The target is a domain-sized sequence from Escherichia coli, annotated as a TcdB toxin N-terminal helical domain-containing protein: MSPKDKKLIKILKDEIRTYISLPEKNSRKGIESLKNQASILEKLRADVSPVVQDNISEIISSLHSEYKSLKVEIDKKFM

The starting design is a 93-residue minibinder: HNGLTQTFLPLPRLPPDEQTKRVHAALEKAVADFNEKGGTPKAFAEKAEKIFKDRGARILSADVTDELLAYRVLLPSGQRLLVVFIVDPKKNQ

The binder's strands and loops lie against a mostly helical site. There the target offers greasy side chains such as Leu8, Ile11, Ile40 and Leu44, alongside charged ones such as Lys4, Lys7, Glu15 and Asp47. All structures and binding effects here are model predictions, and experiments might show otherwise. Each step makes one edit to the running best, initially the starting design.

Q: Binder Leu68, on the third strand, packs against target Lys7 and Leu8. Is arginine in place of Leu68 predicted to weaken or strengthen binding?

A: It weakens predicted binding greatly, leaving no reliable pose. The likely trouble is a positive charge placed beside a lysine, where leucine supplied greasy contact.

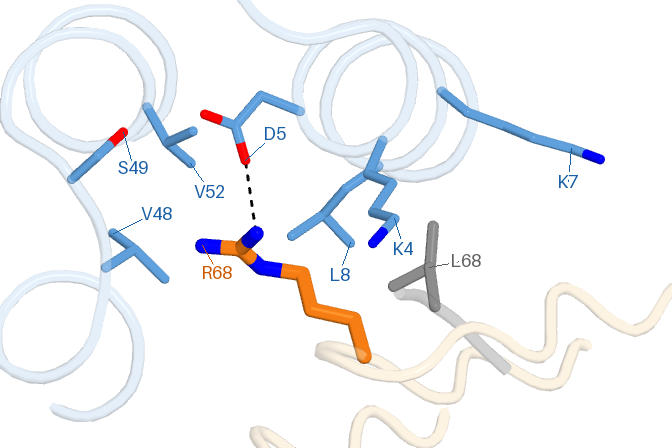
Arginine in place of Leu68 near target Lys4, Lys7 and Leu8, with the old side chain gray, the new one orange and target residues blue. The close-ups each come from a single predicted structure, whose polar contacts are dashed; the discussion ignores those that don't recur across predictions.

Q: Binder Leu14, in a loop, rests on target Ser33 and Asn36. Does histidine in place of Leu14 compromise predicted binding?

A: No, it roughly matches the running best, which stays unchanged. Histidine only grazes Ser33, and binder Pro12 loses target Glu24, so these contacts appear to contribute little.

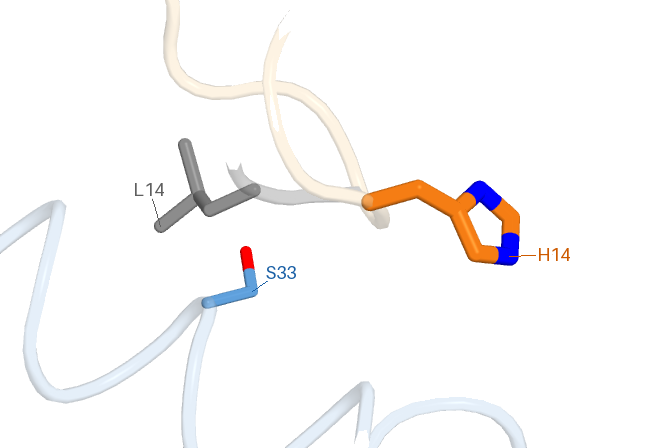
Histidine in place of Leu14, beside target Ser33.

Q: Binder Arg72, on the third strand, forms a salt bridge with target Glu15. What does glutamate in place of Arg72 do to the modelled interaction?

A: It loosens it severely, and the binder's placement becomes uncertain. An attractive pair of charges probably turns repulsive.

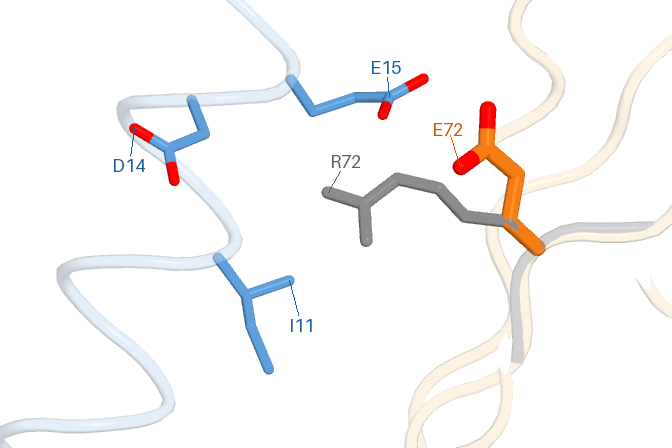
Glutamate in place of Arg72, with target Ile11, Asp14 and Glu15.

Q: Binder Asp63, on the second strand, packs against target Lys7 and forms a salt bridge with it. Does asparagine in place of Asp63 make a stronger predicted binder?

A: No, a weaker one, without a dependable pose. Asparagine keeps the size but drops the charge, suggesting that the salt bridge matters.

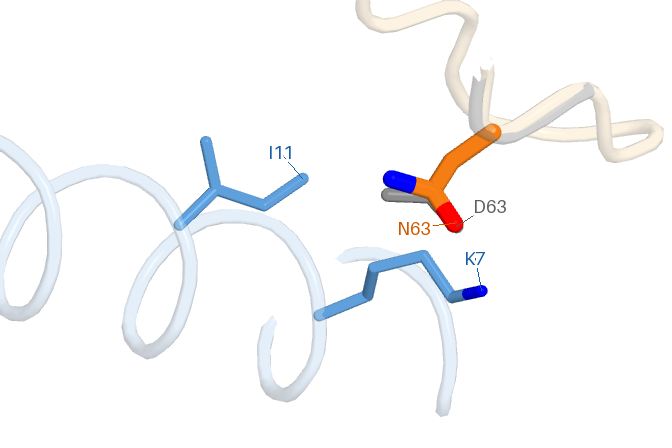
Asparagine in place of Asp63, near target Lys7 and Ile11.

Q: Binder Glu67, in a loop, leans on target Lys4. Does lysine in place of Glu67 weaken or strengthen computed binding?

A: Neither; it's steady, and the edit is not kept. The new lysine still meets Lys4, though binder Leu14 loses target Asn36. Since reversal is tolerated, charge attraction seems unimportant in this contact.

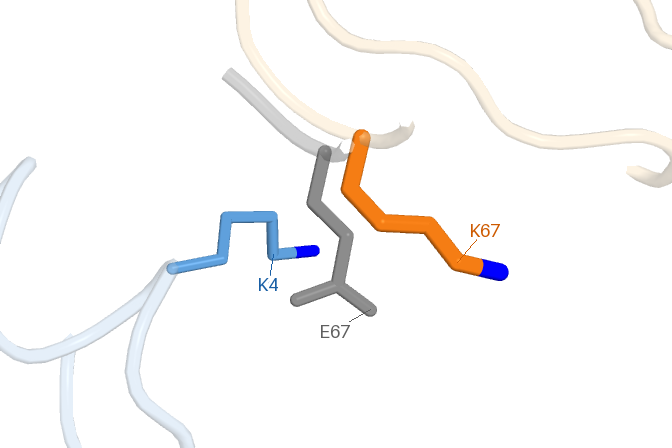
Lysine in place of Glu67, beside target Lys4.

Q: Does serine in place of Leu14, the binder loop residue against target Ser33 and Asn36, compromise expected binding?

A: No, it is about level, and the running best stands. Like histidine, serine just brushes Ser33. This polar patch apparently has little need of a greasy partner.

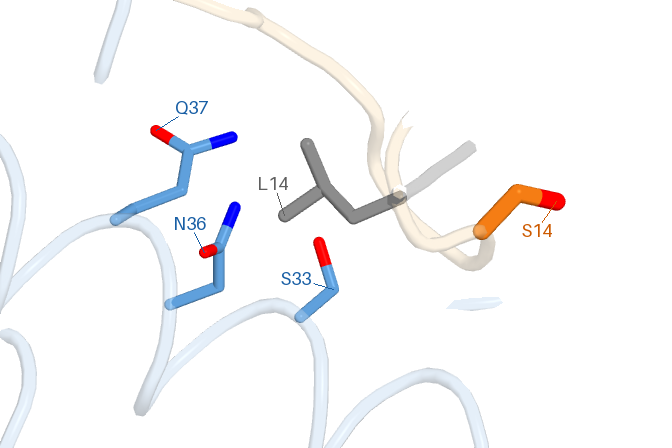
Serine in place of Leu14, with target Ser33, Asn36 and Gln37.

Q: Binder Ile86, on the fourth strand, lightly touches target Lys4, Leu8, Leu44 and Val48. What does valine in place of Ile86 do to the predicted interaction?

A: Nothing notable; the interaction holds, and isoleucine stays. Valine skims only Leu8, and the pose shifts. Binder Arg13 gains a backbone hydrogen bond to target Tyr19 and packing on Leu22, while binder Pro15 reaches target Lys29. Binder Leu11 leaves target Glu15 and Tyr19, and binder Pro12 leaves target Glu24. Gains and losses may cancel.

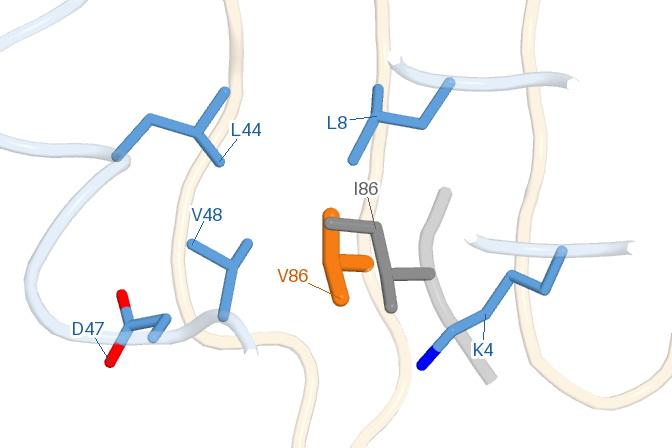
Valine in place of Ile86, among target Lys4, Leu8, Leu44 and Val48.

Q: Binder Thr7, on the first strand, sits against target Leu44. Is the variant with isoleucine in place of Thr7 a stronger binder in the model?

A: No, it is modelled as far weaker, with no convincing pose. Isoleucine would seem to suit a leucine neighbour, so the contacts offer no clear explanation. Extra bulk or the lost hydroxyl could be responsible.

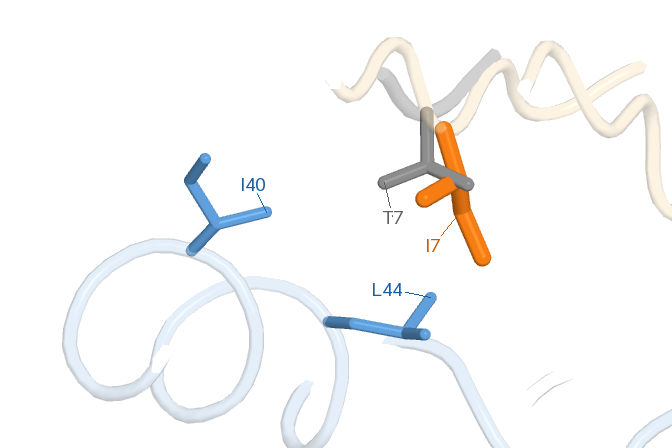
Isoleucine in place of Thr7, near target Ile40 and Leu44.

Q: Binder Thr5, in a loop, packs against target Asp47. Does histidine in place of Thr5 weaken or strengthen predicted binding?

A: Neither, and the edit is left behind. Histidine keeps the Asp47 contact, so there seems to be room for a larger polar residue.

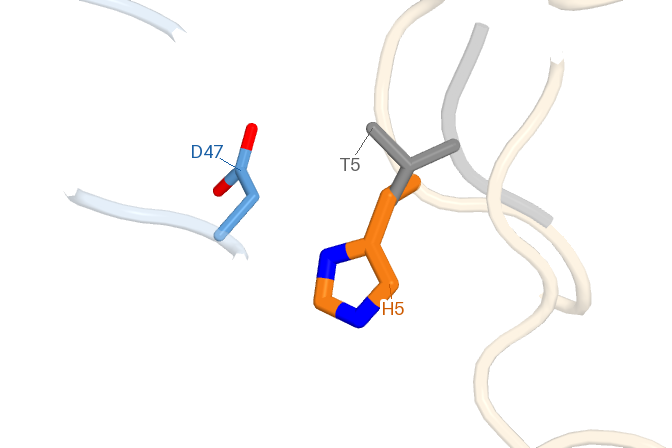
Histidine in place of Thr5, beside target Asp47.

Q: Binder Ala70, on the third strand, is just within reach of target Ile11. Does methionine in place of Ala70 compromise computed binding?

A: Yes, badly, and no trustworthy pose remains. A light contact need not mean an empty pocket, and methionine may be too long to fit.

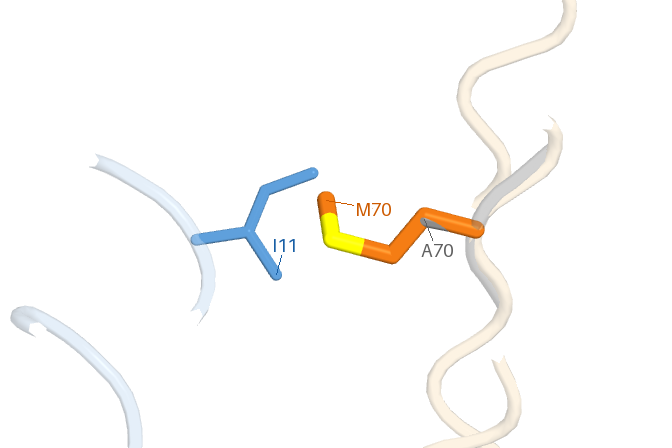
Methionine in place of Ala70, beside target Ile11.

Q: What does tyrosine in place of Arg72, the binder's salt-bridge partner for target Glu15, do to the predicted interaction?

A: It loosens it sharply, leaving the pose unresolved. Tyrosine can donate a hydrogen bond, but that apparently cannot replace arginine's charge and reach.

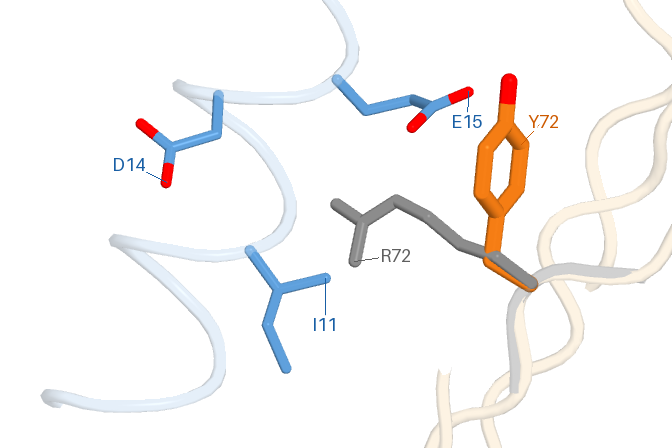
Tyrosine in place of Arg72, with target Ile11, Asp14 and Glu15.

Q: Does methionine in place of Arg72, at the same bridge to target Glu15, give a stronger predicted binder?

A: No, a much weaker one, which the model cannot place with confidence. Methionine is long and flexible but neutral, which points to the charge as the missing ingredient.

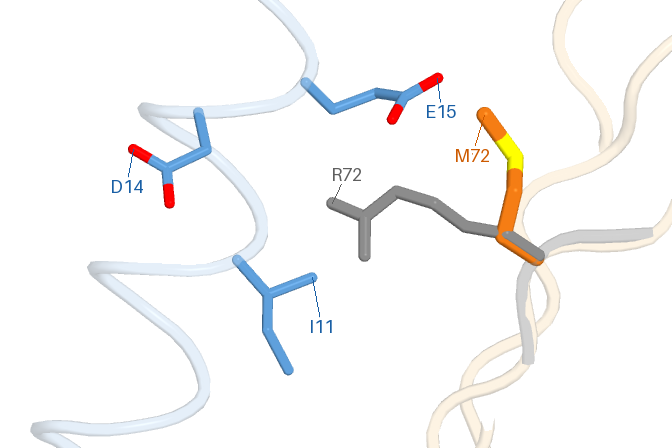
Methionine in place of Arg72, with target Ile11, Asp14 and Glu15.

Q: Binder Pro10, on the first strand, grazes target Gln37 and Ile40. Does valine in place of Pro10 weaken or strengthen modelled binding?

A: It weakens it greatly, with no reliable pose. Such faint contacts do not explain the loss. Proline restricts the backbone, which may matter in this arrangement.

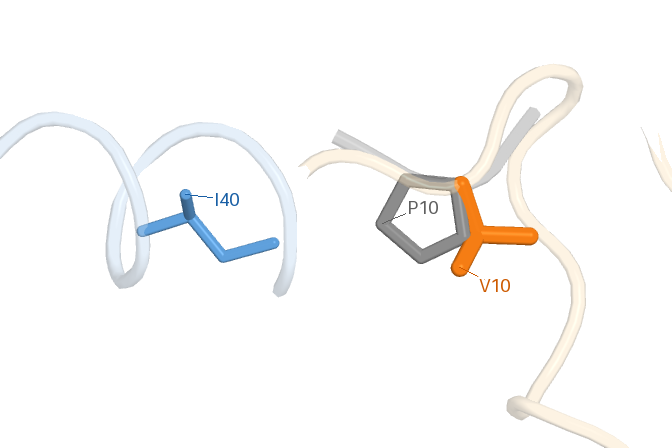
Valine in place of Pro10, near target Ile40.

Q: Does isoleucine in place of Glu67, the binder loop residue resting on target Lys4, compromise predicted binding?

A: Yes, it does, and the pose becomes doubtful. Since lysine is tolerated, the problem is probably a greasy, branched side chain in a loop that prefers polar ones.

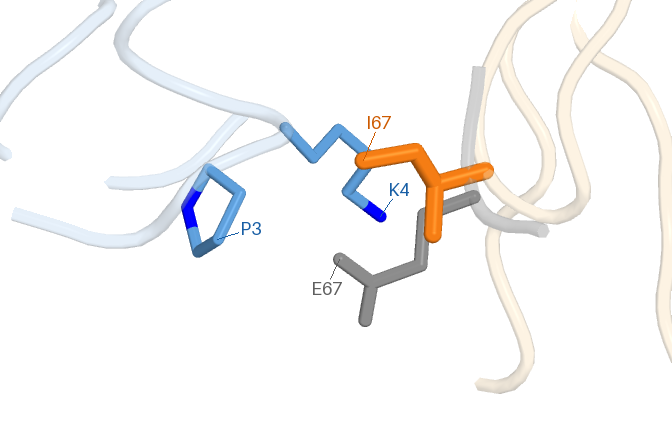
Isoleucine in place of Glu67, near target Pro3 and Lys4.

Q: What does aspartate in place of Glu67, again at the contact with target Lys4, do to the computed interaction?

A: It tightens it, and this variant becomes the running best. Asp67 still packs on Lys4, but the pose shifts. Binder Leu11 trades target Glu15 and Tyr19 for Ile40. Binder Pro12 leaves target Glu24 and gains a backbone hydrogen bond to Gln37, and binder Arg13 forms a salt bridge with target Glu15. With the charge unchanged, the shorter side chain plausibly helps by letting the binder settle differently.

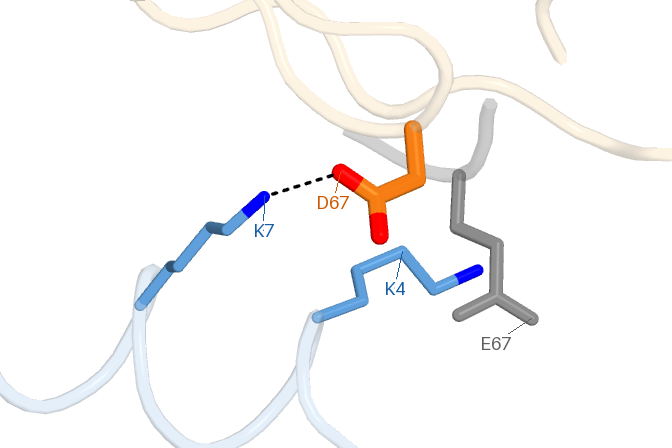
Aspartate in place of Glu67, near target Lys4 and Lys7.

Q: In the running best, which carries Asp67, binder Leu9 on the first strand has no consistent target contact. Does alanine in place of Leu9 make a stronger predicted binder?

A: No, a far weaker one. Alanine just reaches target Ile40. Binder Leu11 moves from target Ile40 to Glu15, binder Arg13 switches its salt bridge from target Glu15 to Glu24, and binder Pro15 loses target Ser33, while binder Asp63 gains packing on target Lys7. Leucine's bulk may support the strand's position even without steady contact.

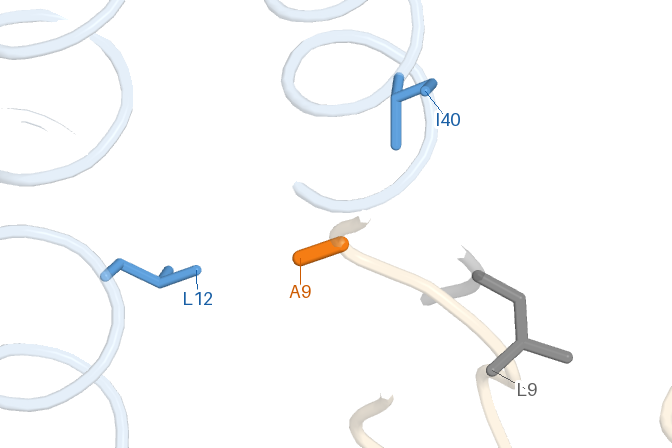
Alanine in place of Leu9, near target Leu12 and Ile40.

Q: With Asp67 present, binder Pro10 only brushes target Ile40. Does valine in place of Pro10 weaken or strengthen predicted binding in this setting?

A: It strengthens it greatly, and the running best now carries Val10 and Asp67. Valine itself still only brushes Ile40. Elsewhere, binder Thr7 gains packing on target Asp47, binder Arg13 adds a salt bridge to target Glu24, and binder Leu68 reaches target Lys4. The same edit fares very poorly with Glu67, so valine, which favors strands, may help only once the pose has shifted.

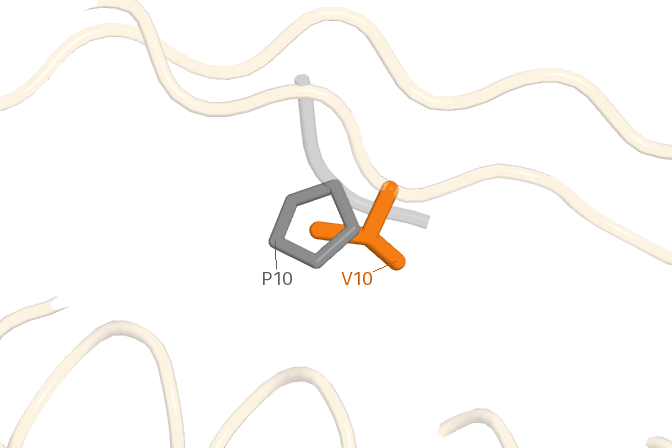
Valine in place of Pro10, with no target residue close enough to be drawn.

Q: Binder Pro15, in a loop, lies against target Lys29, Glu32 and Ser33. Does alanine in place of Pro15 compromise expected binding relative to the running best?

A: Yes, it compromises it, so proline stays. Alanine retains only a faint touch on Ser33. The ring probably supplies both packing surface and loop stiffness.

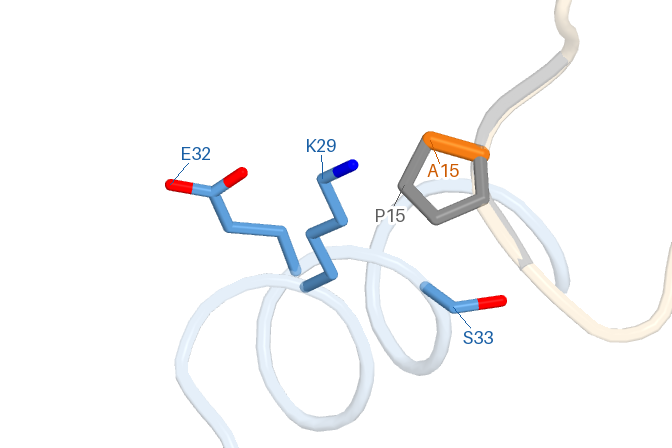
Alanine in place of Pro15, with target Lys29, Glu32 and Ser33.

Q: Binder Arg72 still forms its salt bridge with target Glu15. What does phenylalanine in place of Arg72 do to the modelled interaction?

A: It loosens it drastically, and no credible pose emerges. Like the other replacements here, phenylalanine lacks the positive charge that Glu15 seems to require.

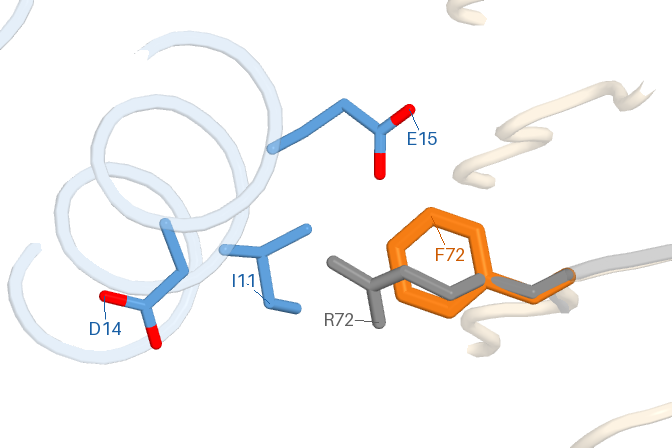
Phenylalanine in place of Arg72, with target Ile11, Asp14 and Glu15.

The overall best has aspartate in place of Glu67 and valine in place of Pro10, and is predicted to bind far better than the start, with a confidently modelled interface: HNGLTQTFLVLPRLPPDEQTKRVHAALEKAVADFNEKGGTPKAFAEKAEKIFKDRGARILSADVTDDLLAYRVLLPSGQRLLVVFIVDPKKNQ

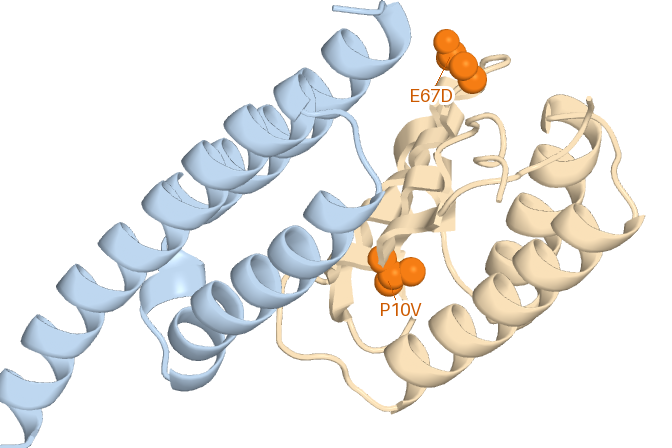
The final complex, with the target pale blue, the binder pale orange and the side chains that differ from the start as orange spheres.

The predictions favor a binder that answers this target's charges. Target Glu15 wants a positive partner, supplied by binder Arg72, and target Lys7 wants an acid, supplied by binder Asp63. In the final model, binder Arg13 also bridges target Glu15 and Glu24, while binder Asp88 and the backbone of Val87 engage target Lys4, though none of these binder positions is tested by an edit.

The predictions also favor close packing. Binder Leu68 covers target Lys4, Lys7 and Leu8, binder Leu9 ends up on target Ile40 and Leu44, and binder Pro15 rests on target Lys29, Glu32 and Ser33. Binder Leu11, Leu82 and Ile86 add further greasy contact. Position 67 of the binder does best with a short acid, and valine at position 10 pays off alongside it. Binder positions 5 and 14 accept the polar replacements tried, and 86 accepts valine.

The changes to avoid in the binder, by these predictions, are removing the charge at 63 or 72, putting arginine at 68, adding greasy bulk at 7 or 70, placing isoleucine at 67, trimming 9 or 15 to alanine, and using valine at 10 while glutamate remains at 67.